Reshaping a minibinder against a 5'-deoxynucleotidase

The target is a 5'-deoxynucleotidase from the TACK group of archaea: MRLVDAIQALKNISRTGWMQHGLRIAESVAEHSFESALLALELASAAGMNAERAAALALVHDVPEAIMGDMPKWSSERVRRIDEEAMGEIKSDKIGELFREFEEGRSNEAKIARLCDLLATNIQARRYMKQGYDMTEIEEKTRREIAEMLEDDVFRPIRGRVLELMQV

The starting design is a 79-residue minibinder: SIAEEFLELLKEAYLYSIRRDRYNIRRRRRRTGGSSSSEDDPNYITEEELKEYLRRQFRNGYRRFSPDTSELDEFFRSQ

Predicted structure:
Amino acid sequence: MRLVDAIQALKNISRTGWMQHGLRIAESVAEHSFESALLALELASAAGMNAERAAALALVHDVPEAIMGDMPKWSSERVRRIDEEAMGEIKSDKIGELFREFEEGRSNEAKIARLCDLLATNIQARRYMKQGYDMTEIEEKTRREIAEMLEDDVFRPIRGRVLELMQV
Amino acid sequence: SIAEEFLELLKEAYLYSIRRDRYNIRRRRRRTGGSSSSEDDPNYITEEELKEYLRRQFRNGYRRFSPDTSELDEFFRSQ
């Protein structure tokens, strides 16, 4: 698959979680990745990390969804293997490198990118709730996951900012 | 093969996604003496629309690894 075709697919794939809660036309994977990347740029800079790397990791973290669609989590090992095969079908060595760093989750930049993935989802859930859609399950689940992640000392410099972004 | 593994993954993902406890579309209430706001919202999805979207999306993804979608299509018809 050419990179430009994968990008077009990501712009047209809706996030399934929103649709399961009543939205016919919902945030695309590309829109989610854009918000995740900008949050990662800002928060990694505030944490004294490589902000550009963190933003790039957040930007590309869902690129395999151009092939797989937005799939629910149930088996991490099988999903990881298929994600890697889907990424291999997309012609970009650099995006493949960044995707593997994000999936491994070992670097501080990858950890912040994963936090921003959850944070972007939490913020979008609250926007939909203000529009009258019941996203309570998604908002509460991501809020709990973020709170657990923030216990890692890597996030100490930004804990207050993250909690502030989740205020309604 | 990767195509066979992907096929089994898609079947599992579809069944998981359409479980009654995995979506919250039916929670709209009717107003006394009037139309439900969910029935008037052009952006509110139906259960059948969600299932049709998922089937289309998964078939499109599967075609990247196999041009023959007949087994996946038979699976969808059996649901």

The site has a hydrophobic patch around target M68, M71, W74 and I82, bordered by positively charged R78 and R81, and an exposed loop at G22 to R24. The binder's first helix covers the patch, its connecting loop pairs with the target loop, and its second helix reaches target M19 and I67.

Every structure and binding outcome here is predicted, not measured. Each round changes binder residues in the running best, initially the starting design.

1. E5→D/E12→D/A13→I/Y16→F alters the first helix, where E5 and E12 form salt bridges with target R81 and R78, A13 meets target M71 and W74, and Y16 rests on target P72. The predicted interface is far worse than that of the running best. No reliable pose emerges, but aspartates may fall short of the arginines, and isoleucine may crowd the patch.

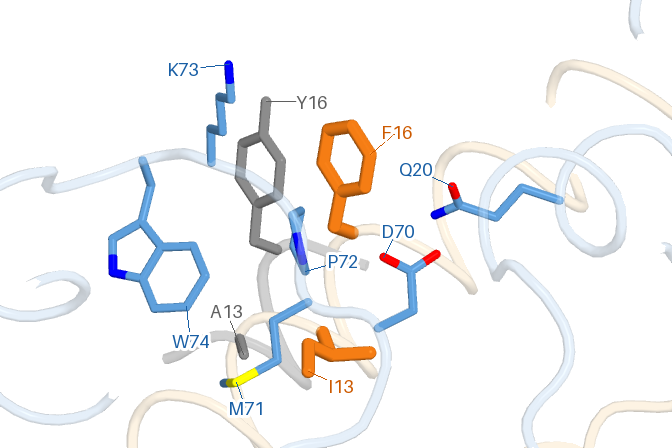
A13→I and Y16→F overlaid on the earlier pose near target M71, P72 and W74, with old side chains gray, new ones orange and target residues blue. Only one of the repeated predictions is pictured each time, with dashes for its possible hydrogen bonds; only those that persist from model to model count as bonds in the text.

2. Y23→Q/N24→S/Y44→D/I45→T spans the first helix and loop. Y23 has no stable partner, N24 touches target H21, Y44 meets target G22 and Y133, and I45 covers target M19 and G22 to R24. With these changes, the binder is predicted to bind far less strongly. Backbone hydrogen bonds survive at 44 and 45, but the new side chains let go of target H21, Y133 and M19, suggesting that backbone pairing is not enough.

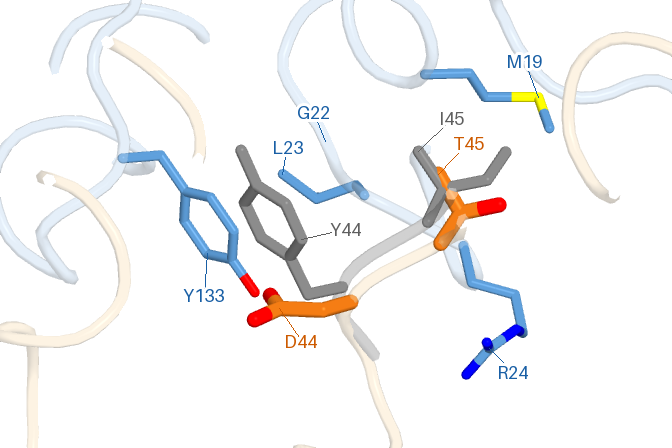
I45→T and Y44→D beside target M19, G22, R24 and Y133.

3. E5→D/E49→D/L50→V shortens the side chains that contact target R81, R24 and M19, respectively. When these changes enter the running best, predicted binding declines sharply. The binder cannot be placed with confidence; retaining charge or hydrophobicity may count for little without reach.

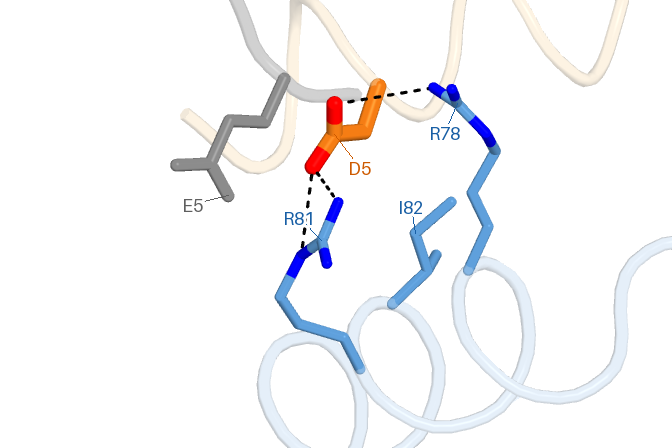
E5→D near target R78, R81 and I82.

4. In E5→W/L9→M/R28→K/L54→Y, the original E5 pairs with target R81, L9 sits in the hydrophobic patch, R28 has no lasting contact, and L54 grazes target T16. Together, the changes appear to strongly disfavor binding in the model. The pose is uncertain, leaving a lost salt bridge and added bulk as possible causes.

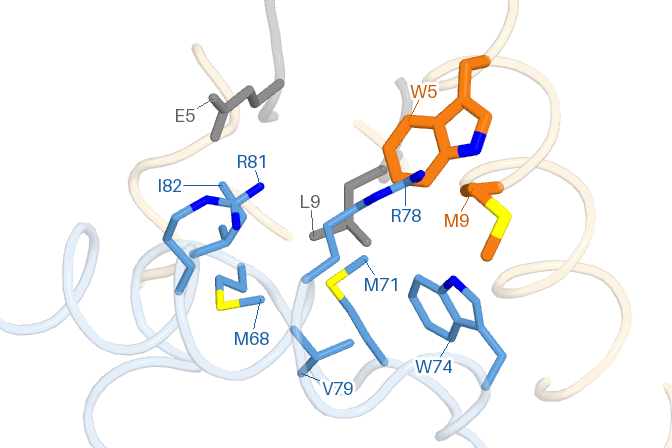
L9→M and E5→W overlaid on the earlier pose near target M71, W74, R81 and I82.

5. F6→P/Y44→F/L50→F/L54→A replaces F6, which lies against target M68 and I82, Y44 against target G22 and Y133, L50 against target M19, and L54 near target T16. The modelled interface is much poorer than that of the running best. P6 loses its hold, and F44 leaves target Y133, although F50 adds target T16 and Q20. Proline may distort the first helix, since binder I2 also disengages.

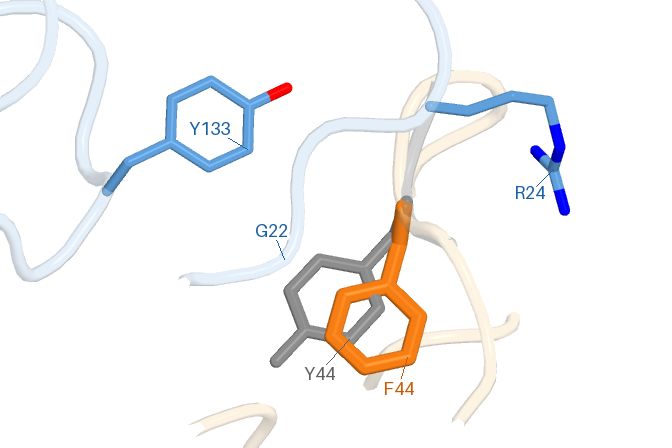
Y44→F beside target G22, R24 and Y133.

6. D21→Y/N43→K/R64→K involves both helices and the loop. D21 has no regular partner, N43 hydrogen-bonds to the backbone of target R24 and I25, and R64 touches target M1 and I67. The binder is predicted to bind more strongly, and all three changes are carried forward. Y21 now lies against target Q20, K43 switches to target Y133, and K64 keeps the same partners. Binder S17, R20 and N24 also gain contacts with target Q20 or H21, so a closer fit there may contribute, though no change is isolated.

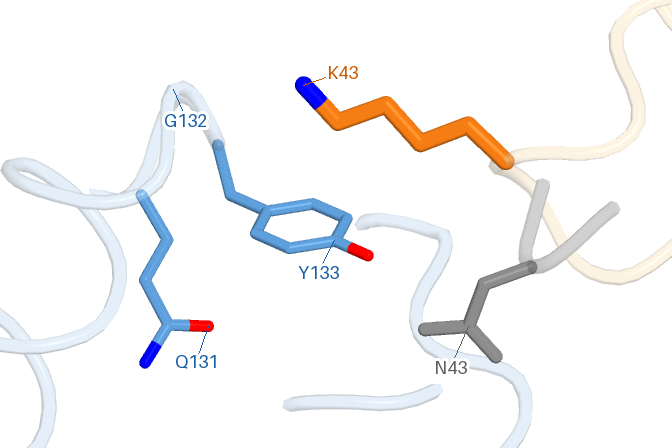
N43→K near target Q131, G132 and Y133, with the old binder overlaid on the new pose.

7. E5→L/L9→V/N24→L/K43→L replaces E5, paired with target R81, L9 in the patch, N24, hydrogen-bonded to target Q20 and H21, and K43 on target Y133. Once these are introduced, predicted binding declines. All four positions still touch the target, but leucine can supply neither the salt bridge at 5 nor side-chain hydrogen bonds at 24, a plausible cost.

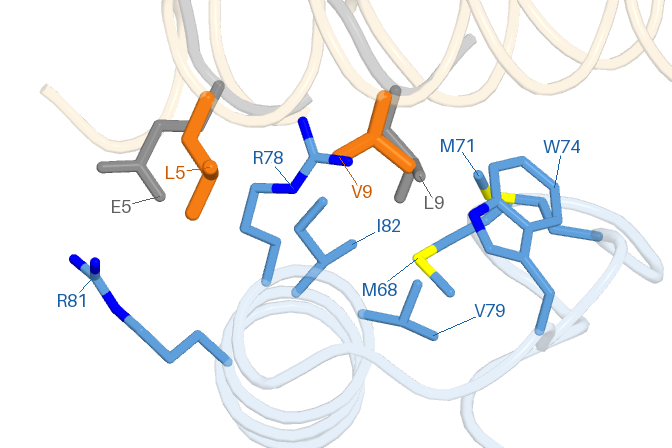
L9→V and E5→L facing target M71, R78, R81 and I82.

8. L9→G/K43→M/I45→V/L50→F changes residues touching the target's patch, Y133, G22 to R24 loop and M19, respectively. As a group, they appear to disfavor modelled binding. M43 and V45 keep their partners and F50 gains some, while G9 only skims the patch. Glycine may both leave a gap and loosen the helix.

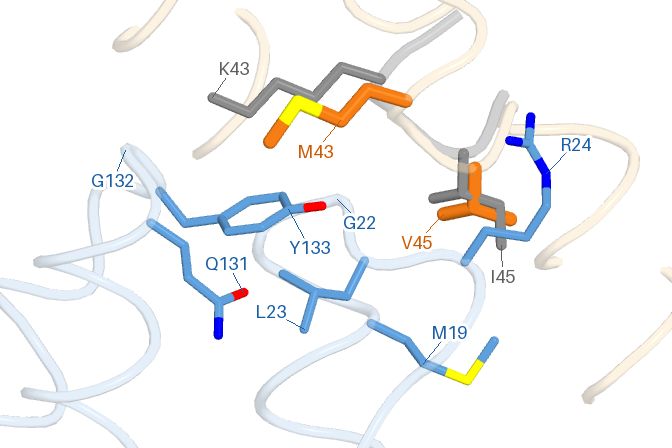
I45→V and K43→M near target G22, L23, R24 and Y133.

9. I2→W/G61→K/F65→Y enlarges three helical residues. I2 contacts target R81, I82 and E85, G61 brushes target I67, and F65 meets target E85, A86 and E89. The computed interface is worse than that of the running best. K61 reaches target I67 to G69, but W2 loses target R81, and Y65 trades target E85 and A86 for I67. Binder F6 and L9 also shed contacts, so the bulk may unsettle the first helix.

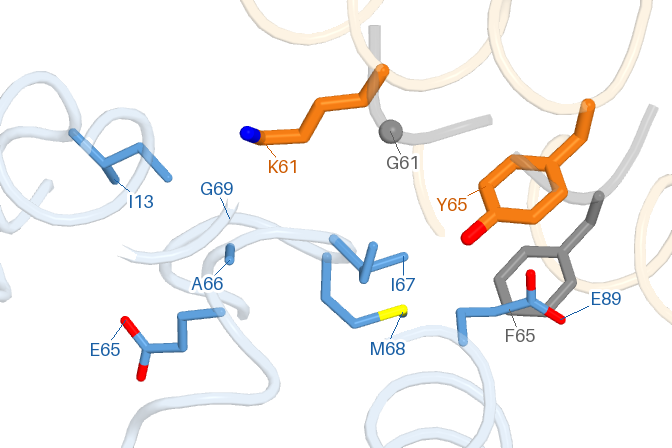
F65→Y and G61→K near target I67, M68, G69 and E89.

10. I2→F/R20→Q/Q57→M changes I2 beside target R81, I82 and E85, R20, which touches target Q20 and bridges to target E137, and Q57 on target I13. The binder is expected to bind about as strongly, and the running best stays. F2 retains target I82 and E85, M57 moves to target G69, and position 20 loses its salt bridge. Either that bridge is dispensable or the other changes offset its loss.

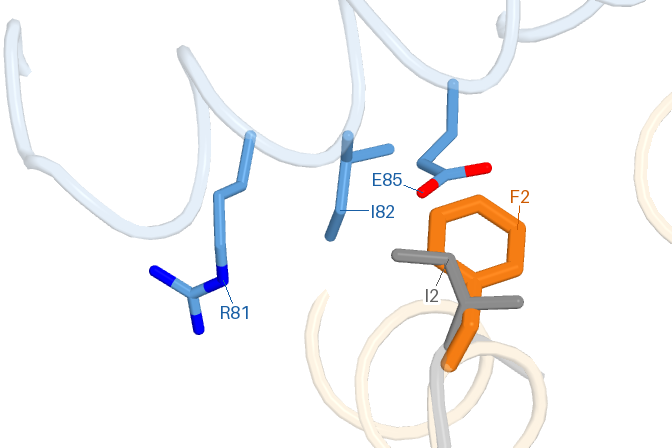
I2→F beside target R81, I82 and E85.

11. F6→M/L9→N/R20→H/Q57→L alters two residues on the patch, along with the partners of target E137 and I13. With these introduced, predicted binding holds steady, and none is kept. M6 preserves the contacts of F6, H20 hydrogen-bonds to target Q20 and E137, and L57 spreads over target I13, M68 and G69. These may compensate for N9 withdrawing from target M71 and W74.

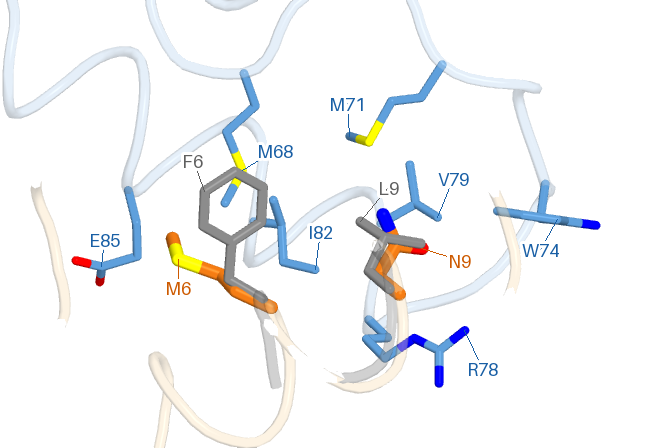
L9→N and F6→M facing target M68, M71, W74 and I82.

12. F6→G/P42→I/Y44→E/I45→M changes F6, on target M68 and I82, and three residues whose backbones bond to the target loop. In combination, they appear to weigh heavily against predicted binding. The backbone bonds persist and M45 reaches target M19, but G6 scarcely meets target I82, and E44 loses target Y133. Removing two aromatic rings probably sacrifices buried surface.

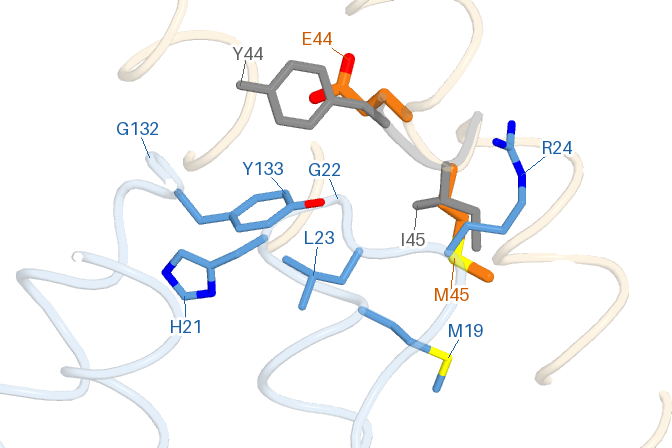
I45→M and Y44→E near target M19, G22, R24 and Y133.

13. E5→V/E12→L/I45→Y replaces the glutamates paired with target R81 and R78 and the isoleucine on the target loop. The predicted interface falls far below that of the running best. V5 touches target I82, L12 keeps target W74, and Y45 adds target M19. Both salt bridges are gone, however, and nonpolar contact seems a poor substitute beside these arginines.

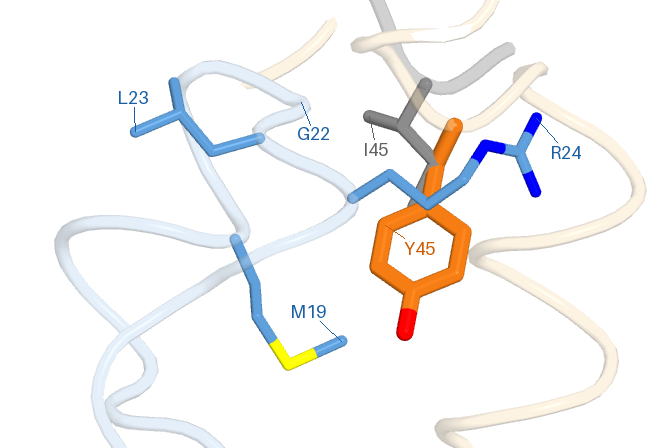
I45→Y against target M19, G22, L23 and R24.

14. E12→L/I45→T/Q57→H changes E12, which contacts target W74 and R78, I45 on the target loop, and Q57 on target I13. The resulting binder is predicted to bind less strongly. T45 retains the loop contacts, L12 loses the salt bridge, and H57 only brushes target N12 and I13. The missing charge pair is again a suspect.

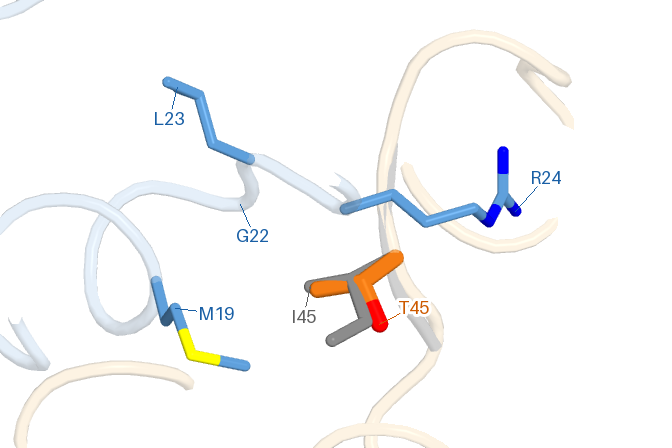
I45→T against target M19, G22, L23 and R24.

15. In L10→M/R20→S/E49→A/L50→H, the original L10 grazes target M68, R20 and E49 form salt bridges with target E137 and R24, and L50 covers target M19. When these changes are made, computed binding declines. S20 hydrogen-bonds to target Q20 and H50 touches target M19 and Q20, but this probably cannot repay the loss of both bridges.

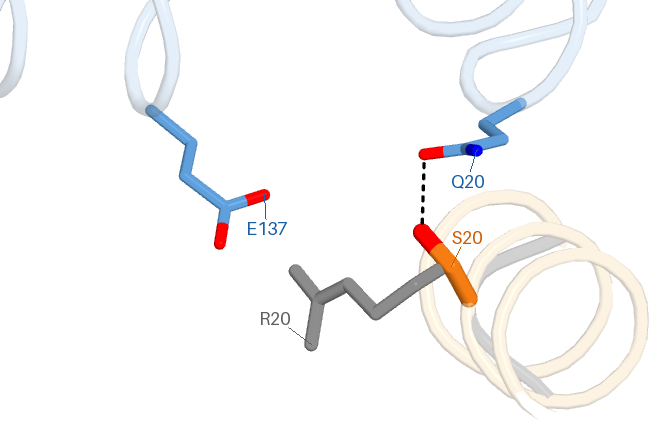
R20→S near target Q20 and E137.

16. L9→Y/L10→P/S17→L/T46→W replaces L9 in the patch, S17, hydrogen-bonded to target Q20, and L10 and T46, which lightly touch target M68 and R24. Collectively, the changes appear highly unfavorable to modelled binding. There is no dependable pose to explain why, though proline inside a helix and a lost hydrogen bond are reasonable guesses.

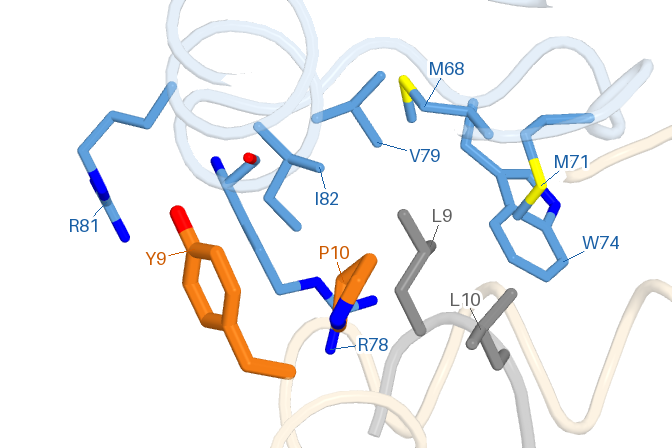
L9→Y and L10→P overlaid on the earlier pose near target M68, M71, W74 and I82.

17. I2→F/S17→N/Y23→R/Q57→M changes I2 beside target R81, I82 and E85, S17 on target Q20, the unengaged Y23, and Q57 on target I13. The predicted interface is better than that of the running best, and all four changes are kept. N17 hydrogen-bonds to both target T16 and Q20, while R23 forms a salt bridge with target E137. F2 and M57 repeat their contacts from the neutral round 10, which hints that the new polar contacts help, although that round also changed R20.

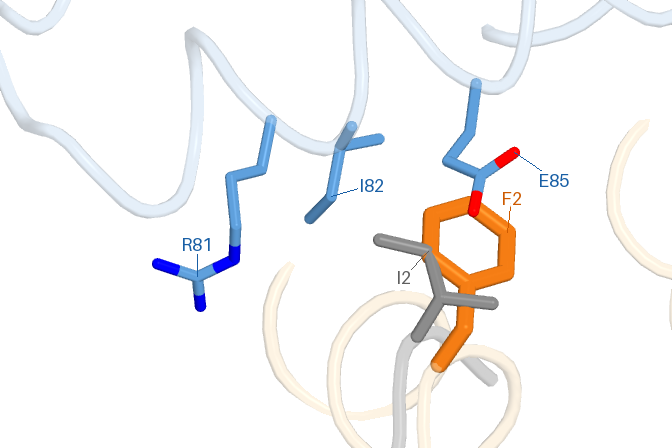
I2→F beside target R81, I82 and E85.

The best design combines rounds 6 and 17 as I2→F/S17→N/D21→Y/Y23→R/N43→K/Q57→M/R64→K. Its interface is confidently modelled, and it is predicted to bind far better than the start: SFAEEFLELLKEAYLYNIRRYRRNIRRRRRRTGGSSSSEDDPKYITEEELKEYLRRMFRNGYRKFSPDTSELDEFFRSQ

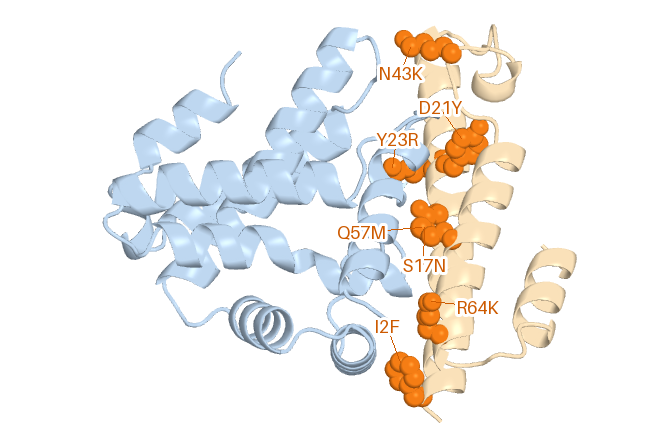
The final complex, with the target pale blue, the binder pale orange and side chains that differ from the start as orange spheres.

Because changes always come in groups, preferences at single positions remain inferences. On the binder's first helix, the predictions favor glutamates at 5 and 12, long enough to reach target R81 and R78, beside a hydrophobic face of F2, F6, L9, A13 and Y16. Methionine at 6 and asparagine at 9 are tolerated in one combination. Farther along, they favor hydrogen bonds from binder N17 and N24 to target T16, Q20 and H21, an aromatic Y21 against target Q20, and arginines facing target E137 and D134.

In the binder's loop, the predictions favor backbone bonds to target G22 and R24, supported by tyrosine at 44 and isoleucine at 45. On the second helix, they favor E49 opposite target R24 and L50 on target M19. Every variant that alters binder position 5, 12, 44, 45, 49 or 50 is predicted to bind worse. The changes to avoid appear to be shortening or neutralizing the interface glutamates, putting proline or glycine in the first helix, and trading polar pairings for extra hydrophobic contact.